# Fitting a helical minibinder to erythropoietin

This site on human erythropoietin poses a mixed chemical problem: a binder has to cover exposed aromatic and aliphatic side chains while accommodating the lysines and arginines crowded around them.

Target sequence: APPRLICDSRVLERYLLEAKEAENITTGCAEHCSLNENITVPDTKVNFYAWKRMEVGQQAVEVWQGLALLSEAVLRGQALLVNSSQPWEPLQLHVDKAVSGLRSLTTLLRALGAQKEAISPPDAASAAPLRTITADTFRKLFRVYSNFLRGKLKLYTGEACRTGDR

Starting binder: MTLNEIYSLLQNIIEILMAEFMRNAEDEEMEEKLSAIIFVVEELMDAVDEMISREDKREERREEGEDPEAEDD

This is the structural model for those sequences.
């Protein structure tokens, strides 16, 4: 079978490193890094033991809805920077990287789902509402991104890659 | 030590704990214990992040020239 790129640990690690770099550059930049509005983002807290006992279909719902919401949030942040009168270039660079990274991760995750017959993106009619919080700074937005990658996404892809490697 | 430095230390700790969690996939008792510890670290990170947010807002008010007289001593 063709290699699944998301299952190469270096791929996810690269995006996680980029997210952590974005967190770092937004530390202490209060004036430049306010979103000036509250943006809805996924709650990234996870009980890892309970997660492993959750049905794979429910795990997929948590990951896909979280990824979609986070992607929308980062795109909103990007749009807010385009309208800024004095954009801070390092912030703009890292927001662009996050948009590109989430787009790539979505594509890679979709490819993984296509190889696993029981895993497909849930539709909008999925029953369980996603837990959300708000972000009003780019620092928080990037922390949510970083925490999503190291938590739910890493747990989901790690398990999916292990069972599908046969 | 700053709040941001504390947050970074917690990030390092949680990455180590996650690696141990994944290494112990066949030991349910260990997974349960590691998961509980990870949850506590996540709660600490949230608390520290909230403290950072409050300090950023206080500093933003000061930089805008707002009078801090409404704050405690």
């Amino acid at each position: 079978a063709p290699p699944r790129l998301i299952c190469d640990s270096r791929v996810l690690e690269r995006y996680l490193l980029e997210a952590k770099e974005a967190e770092n550059i937004t530390t202490g930049c209060a004036e430049h890094c306010s979103l000036n509005e509250n943006i809805t983002v996924p709650d990234t807290k996870v009980n890892f033991y309970a997660w492993k006992r959750m049905e794979v279909g429910q795990q997929a719902v948590e990951v896909w809805q979280g990824l979609a919401l986070l992607s929308e949030a980062v795109l909103r942040g990007q749009a807010l920077l385009v309208n800024s009168s004095q954009p801070w270039e390092p912030l703009q660079l890292h927001v662009d990287k996050a948009v590109s990274g989430l787009r790539s991760l979505t594509t890679l995750l979709r490819a993984l789902g296509a190889q696993k017959e029981a895993i497909s993106p849930p539709d909008a009619a999925s029953a369980a509402p996603l837990r959300t919080i708000t972000a009003d700074t780019f620092r928080k937005l990037f922390r949510v991104y970083s925490n999503f990658l190291r938590g739910k996404l890493k747990l989901y892809t790690g398990e999916a890659c292990r069972t599908g490697d046969r | 030590m700053t709040l941001n430095e504390i947050y970074s230390l917690l990030q390092n700790i949680i990455e180590i704990l996650m690696a141990e969690f994944m290494r112990n996939a066949e030991d349910e008792e260990m997974e349960e214990k590691l998961s509980a510890i990870i949850f506590v670290v996540e709660e600490l990170m949230d608390a520290v992040d909230e403290m950072i947010s409050r300090e950023d807002k206080r500093e933003e008010r000061r930089e805008e020239g707002e009078d801090p007289e409404a704050e405690d001593d």

The structures and binding effects described here all come from computation, not experiment. Each mutant is built on, and compared with, the best design so far, called the reference.

## Around the hydrophobic patch

The predicted effect of M22F/I52W on binding is neutral. Binder M22 has no steady partner, whereas F22 lies against target K154 and L155. W52 keeps the isoleucine's contact with target R139 and also reaches T27. Losses elsewhere, including the salt bridge from binder E15 to target R150, may offset this packing. The starting design remains the reference.

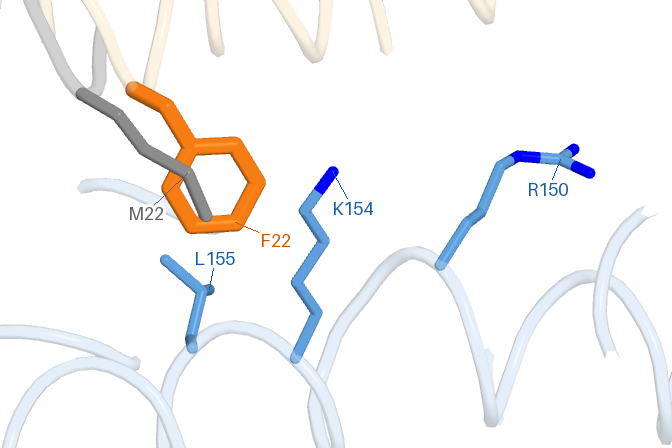
M22F beside target R150, K154 and L155, with the old side chain gray, the new one orange and target residues blue. Throughout, dashed lines are the polar contacts of just the one model drawn; some don't hold up in repeat predictions, and the text doesn't count them.

With F21L/M45D, predicted binding weakens sharply, and the pair is dropped. In the reference, binder F21 rests on target F48 and K52, while binder M45 grazes target N147 and R150. The mutant cannot be placed reliably, so its contacts are unknown. Losing the ring or putting a charge in place of methionine could each be responsible.

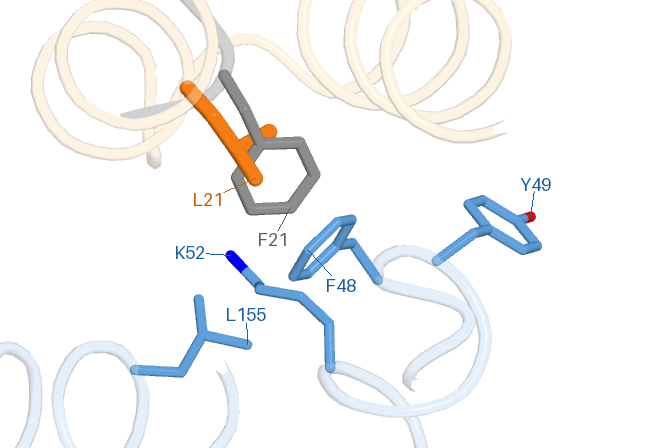
The site of F21L, with target F48, Y49, K52 and L155.

For E28F/E63M, the modelled strength of binding persists. Binder position 28 trades its hydrogen bond and packing with target Y49 for packing on R53. M63 removes a negative charge near target E31 but finds no lasting contact. These exchanges apparently balance, and the reference stays.

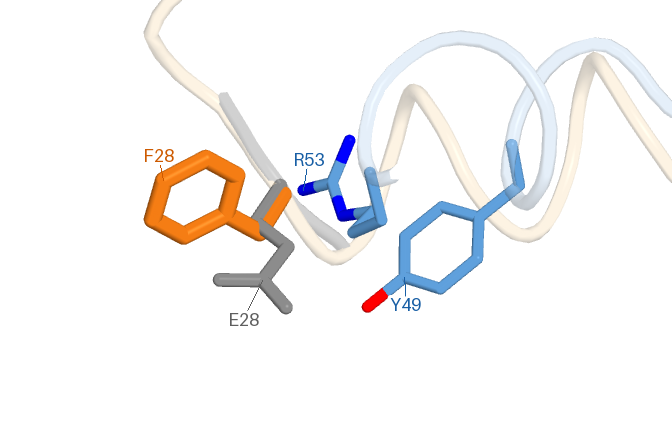
E28F with target Y49 and R53.

## The charged rim and the target loop

Y7D/E43Y is flagged for a predicted loss of affinity and is not kept. Binder Y7 packs against target R143; D7 forms a salt bridge there but also sits near the like-charged target E23. Binder Y43 gives up the salt bridge to target K45 with nothing in return. Either repulsion or the lost contacts could outweigh the new charge pair.

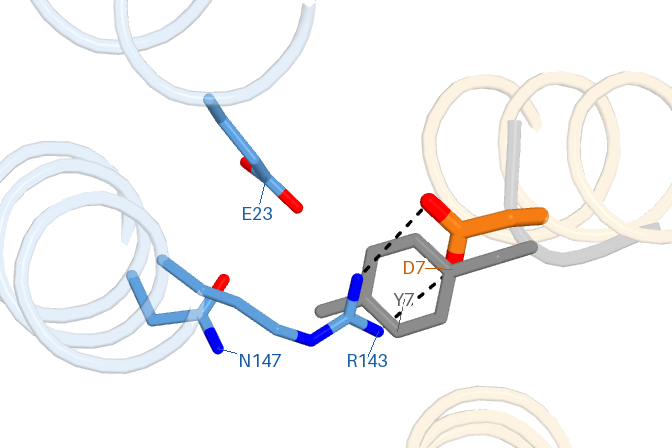
Y7D among target E23, R143 and N147.

Incorporating M18D/S35L is expected to reduce affinity, so the reference stands. Binder M18 covers target F48 and K154, while binder S35 nestles against target F48 and Y49, hydrogen bonding to their backbone and to N47. The mutant docks differently, with D18 bridging to target K20 and R150 and L35 touching target L155. Probably the original pose suffers from losing nonpolar cover, a small hydrogen-bonding side chain, or both.

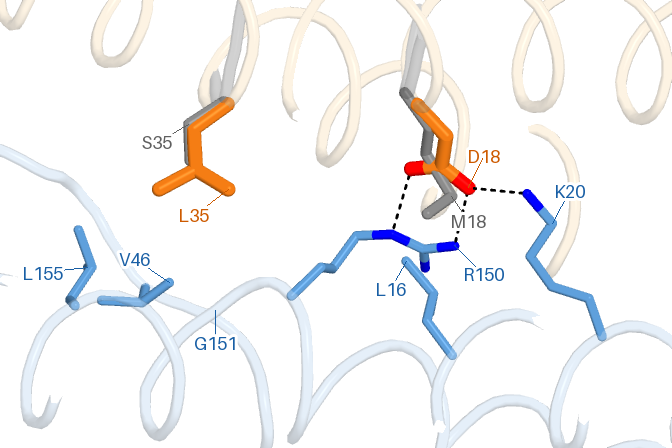
S35L and M18D, with the old binder laid onto the new pose, beside target L16, K20, V46, R150, G151 and L155.

The computed effect of E15D/E42Q on binding is strongly positive, and this mutant becomes the reference. Binder E15 pairs with target K20 and R150; the shorter D15 keeps only R150. Binder Q42 still lies along target K45 and adds a hydrogen bond to the backbone of V46. Unlike a carboxylate, an amide can donate as well as accept hydrogen bonds, which may suit this loop, though neither mutation is tested alone.

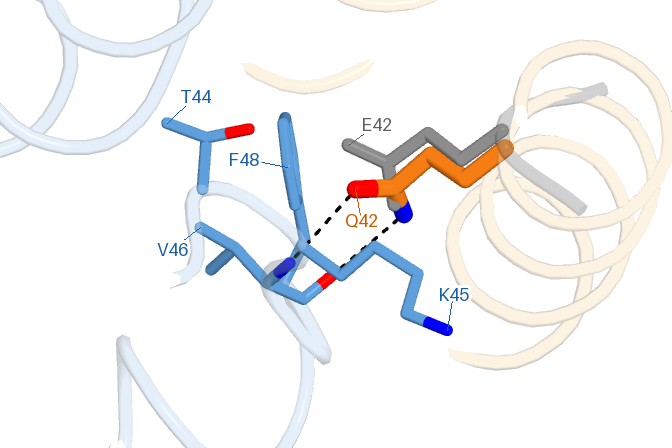
E42Q beside target T44, K45, V46 and F48.

## Target F48 and its surroundings

With I14Y/I38L, predicted binding improves, and both mutations are carried forward. Binder I14 only brushes target R150, whereas Y14 packs against F48, R150 and G151. Binder position 38 contacts target F48 before and after. The ring plausibly fills space beside the glycine, which has no side chain, although leucine's different shape may contribute too.

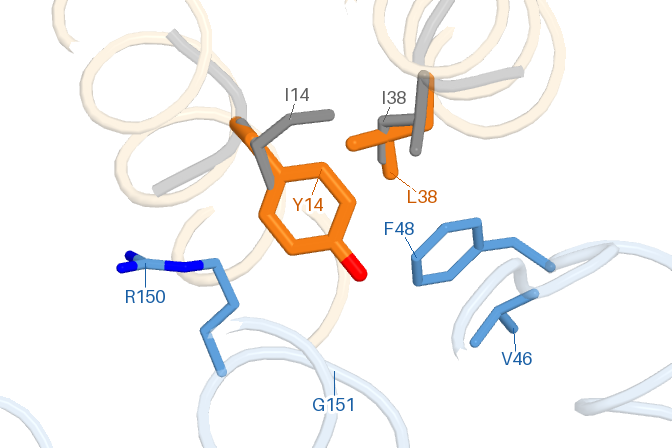
I14Y and I38L with target V46, F48, R150 and G151.

For F21Y/E32I, computed binding strength is about the same, leaving the reference unchanged. Binder F21 now rests on target F48 and L155; Y21 keeps both and adds a hydrogen bond to the F48 backbone. Binder I32 leans on target Y49 as the glutamate does. The extra bond may merely repay the cost of taking a hydroxyl out of water.

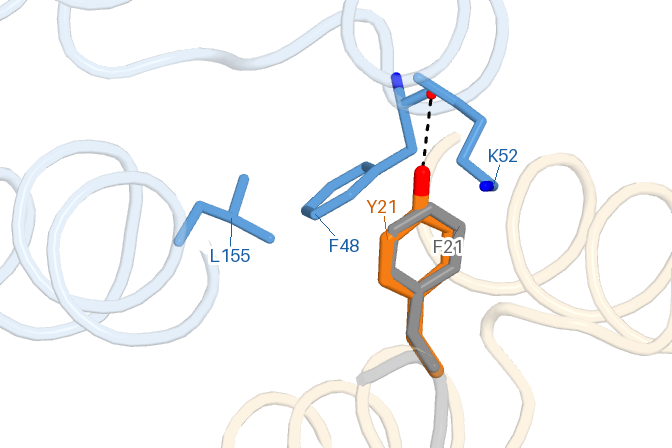
F21Y with target F48, K52 and L155.

M18Y/E43A registers as a probable tie in predicted affinity and is set aside. Binder Y18 keeps methionine's contacts with target F48 and L155, exchanging G151 for K154. Binder A43 cannot form the salt bridge to target K45, and binder S8 and Q11 lose hydrogen bonds to target K20. New hydrogen bonds elsewhere may compensate.

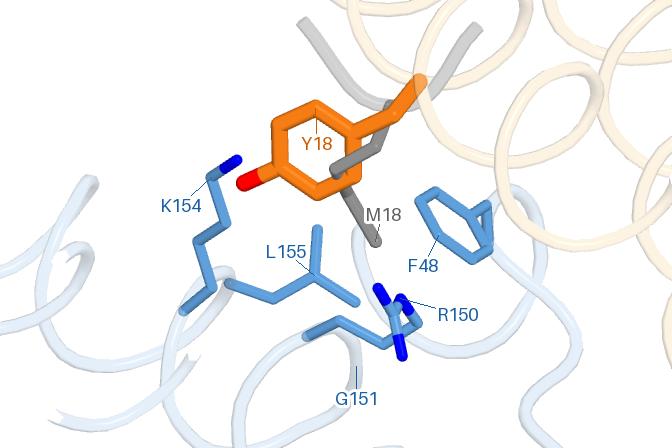
M18Y with target F48, R150, G151, K154 and L155.

Incorporating E31V/F39Y is not expected to alter affinity, and neither mutation is retained. Binder E31 packs against target K52 and pairs with R53, while V31 hardly reaches K52. Binder position 39 has no steady partner with either ring. The salt bridge to R53 thus looks dispensable.

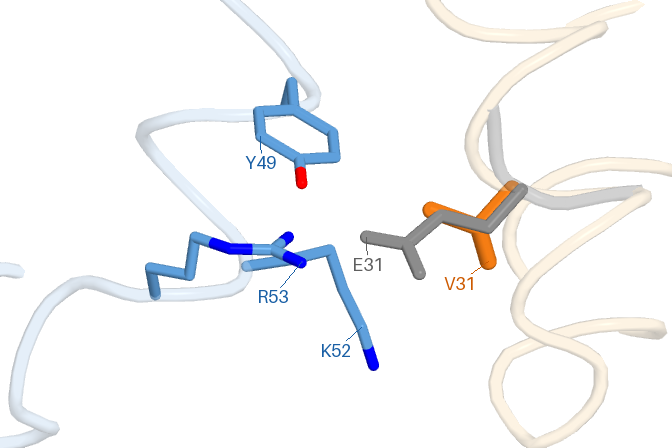
E31V near target Y49, K52 and R53.

## The central patch and its outer flanks

The modelled effect of M18V/E64R is neutral, so the reference holds. Binder V18 keeps target F48 but lets go of G151 and L155, the latter picked up by binder M22. R64 removes an acid lying against target E31, yet makes no stable salt bridge. Opposite charge alone seems insufficient to secure a contact here.

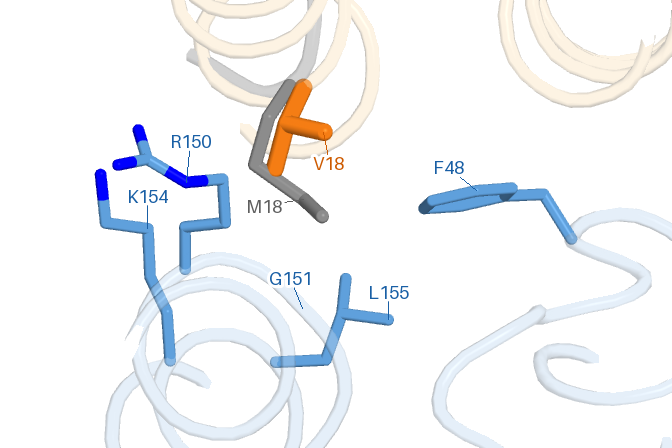
M18V with target F48, R150, G151, K154 and L155.

With S8H/Y14Q, predicted binding weakens, and the mutant is discarded. Binder H8 loses serine's hydrogen bond to target K20 and only skims E23, N24 and R143. Binder Q14 surrenders the ring's packing on target F48, R150 and G151 for glancing contact with N147 and R150. This fits a useful role for Y14, though position 8 may share the blame.

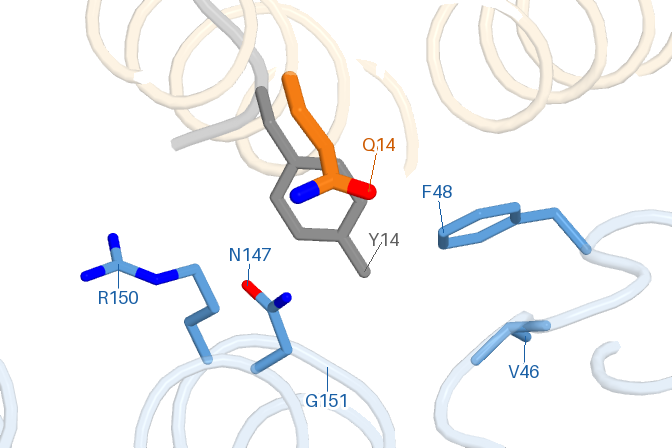
Y14Q with target V46, F48, N147, R150 and G151.

For A25D/E31V, predicted binding strength holds level, and the reference is retained. In the binder's loop, D25 preserves the backbone hydrogen bond to target K52 and adds packing there, but approaches the like-charged target E159. Binder V31 still touches target K52 and loses the salt bridge to R53, which binder E28 takes over, perhaps cushioning the change.

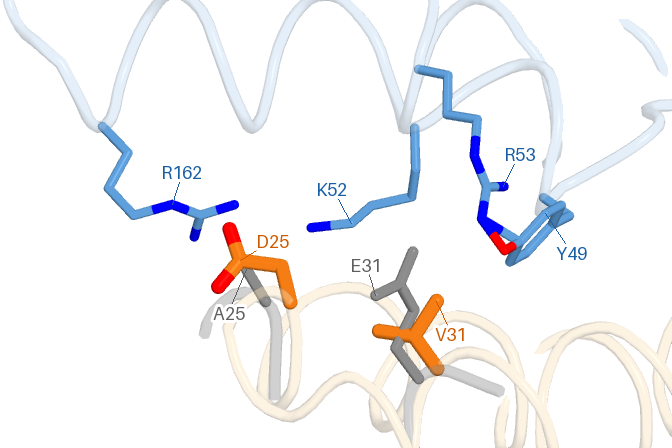
A25D and E31V with target Y49, K52, R53 and R162.

M18V/D56E is flagged for a slight predicted gain in affinity and becomes the reference. Binder V18 again keeps only target F48, with binder M22 reaching target L155. Binder E56 retains aspartate's salt bridge to target R139 and now packs against it too. Since M18V gives no gain alongside E64R, the longer acid is the likelier contributor, but no mutant isolates it.

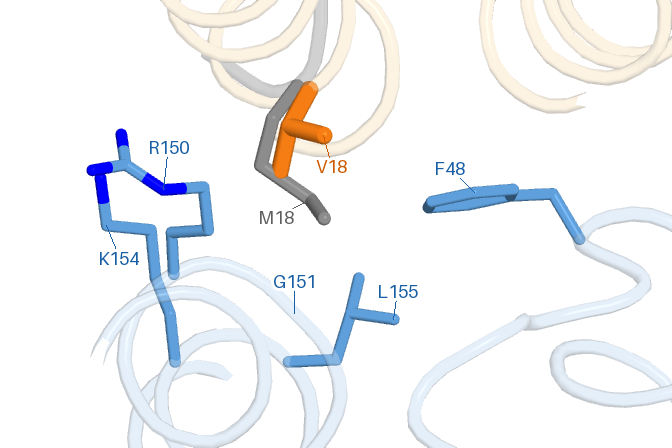
M18V in this mutant, beside target F48, R150, G151, K154 and L155.

## The whole interface

The best design carries I14Y/D15 on one face of the first helix along with V18; in full, it is I14Y/E15D/M18V/I38L/E42Q/D56E. Its interface is confidently modelled, and it is predicted to bind far better than the start.

Final sequence: MTLNEIYSLLQNIYDILVAEFMRNAEDEEMEEKLSAILFVVQELMDAVDEMISREEKREERREEGEDPEAEDD

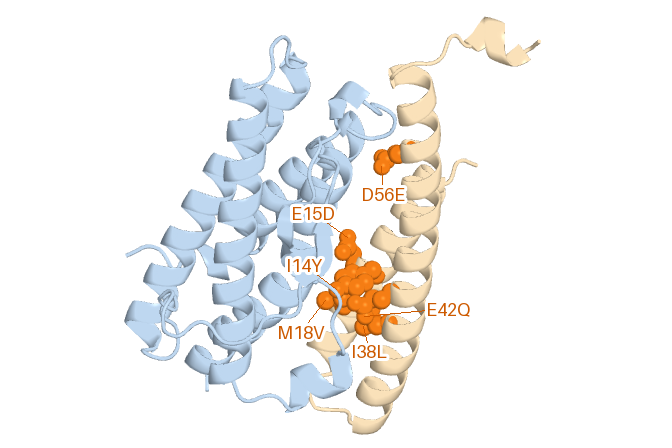
The final complex, with the target pale blue, the binder pale orange and side chains that differ from the start as orange spheres.

The predictions favor a binder that surrounds target F48 with nonpolar surface: aromatic rings at binder positions 14 and 21, leucine at 38, and a hydrophobic residue at 18, where size appears flexible. Beside this patch, they favor neutral hydrogen-bonding side chains, with binder S35 and Q42 engaging target backbone and binder S8 and Q11 engaging target K20.

Acids meet the basic rim: binder D15 at target R150, binder D46 at target K45, and binder D49 and E56 around target R139, although D46 and D49 are never varied. Binder positions 28, 31, 32, 39, 63 and 64 seem tolerant. With the caution that every mutation comes paired, the predictions argue against aspartate at binder positions 7, 18 or 45, bulk at 8 or 35, and removing the rings at 14 or 21.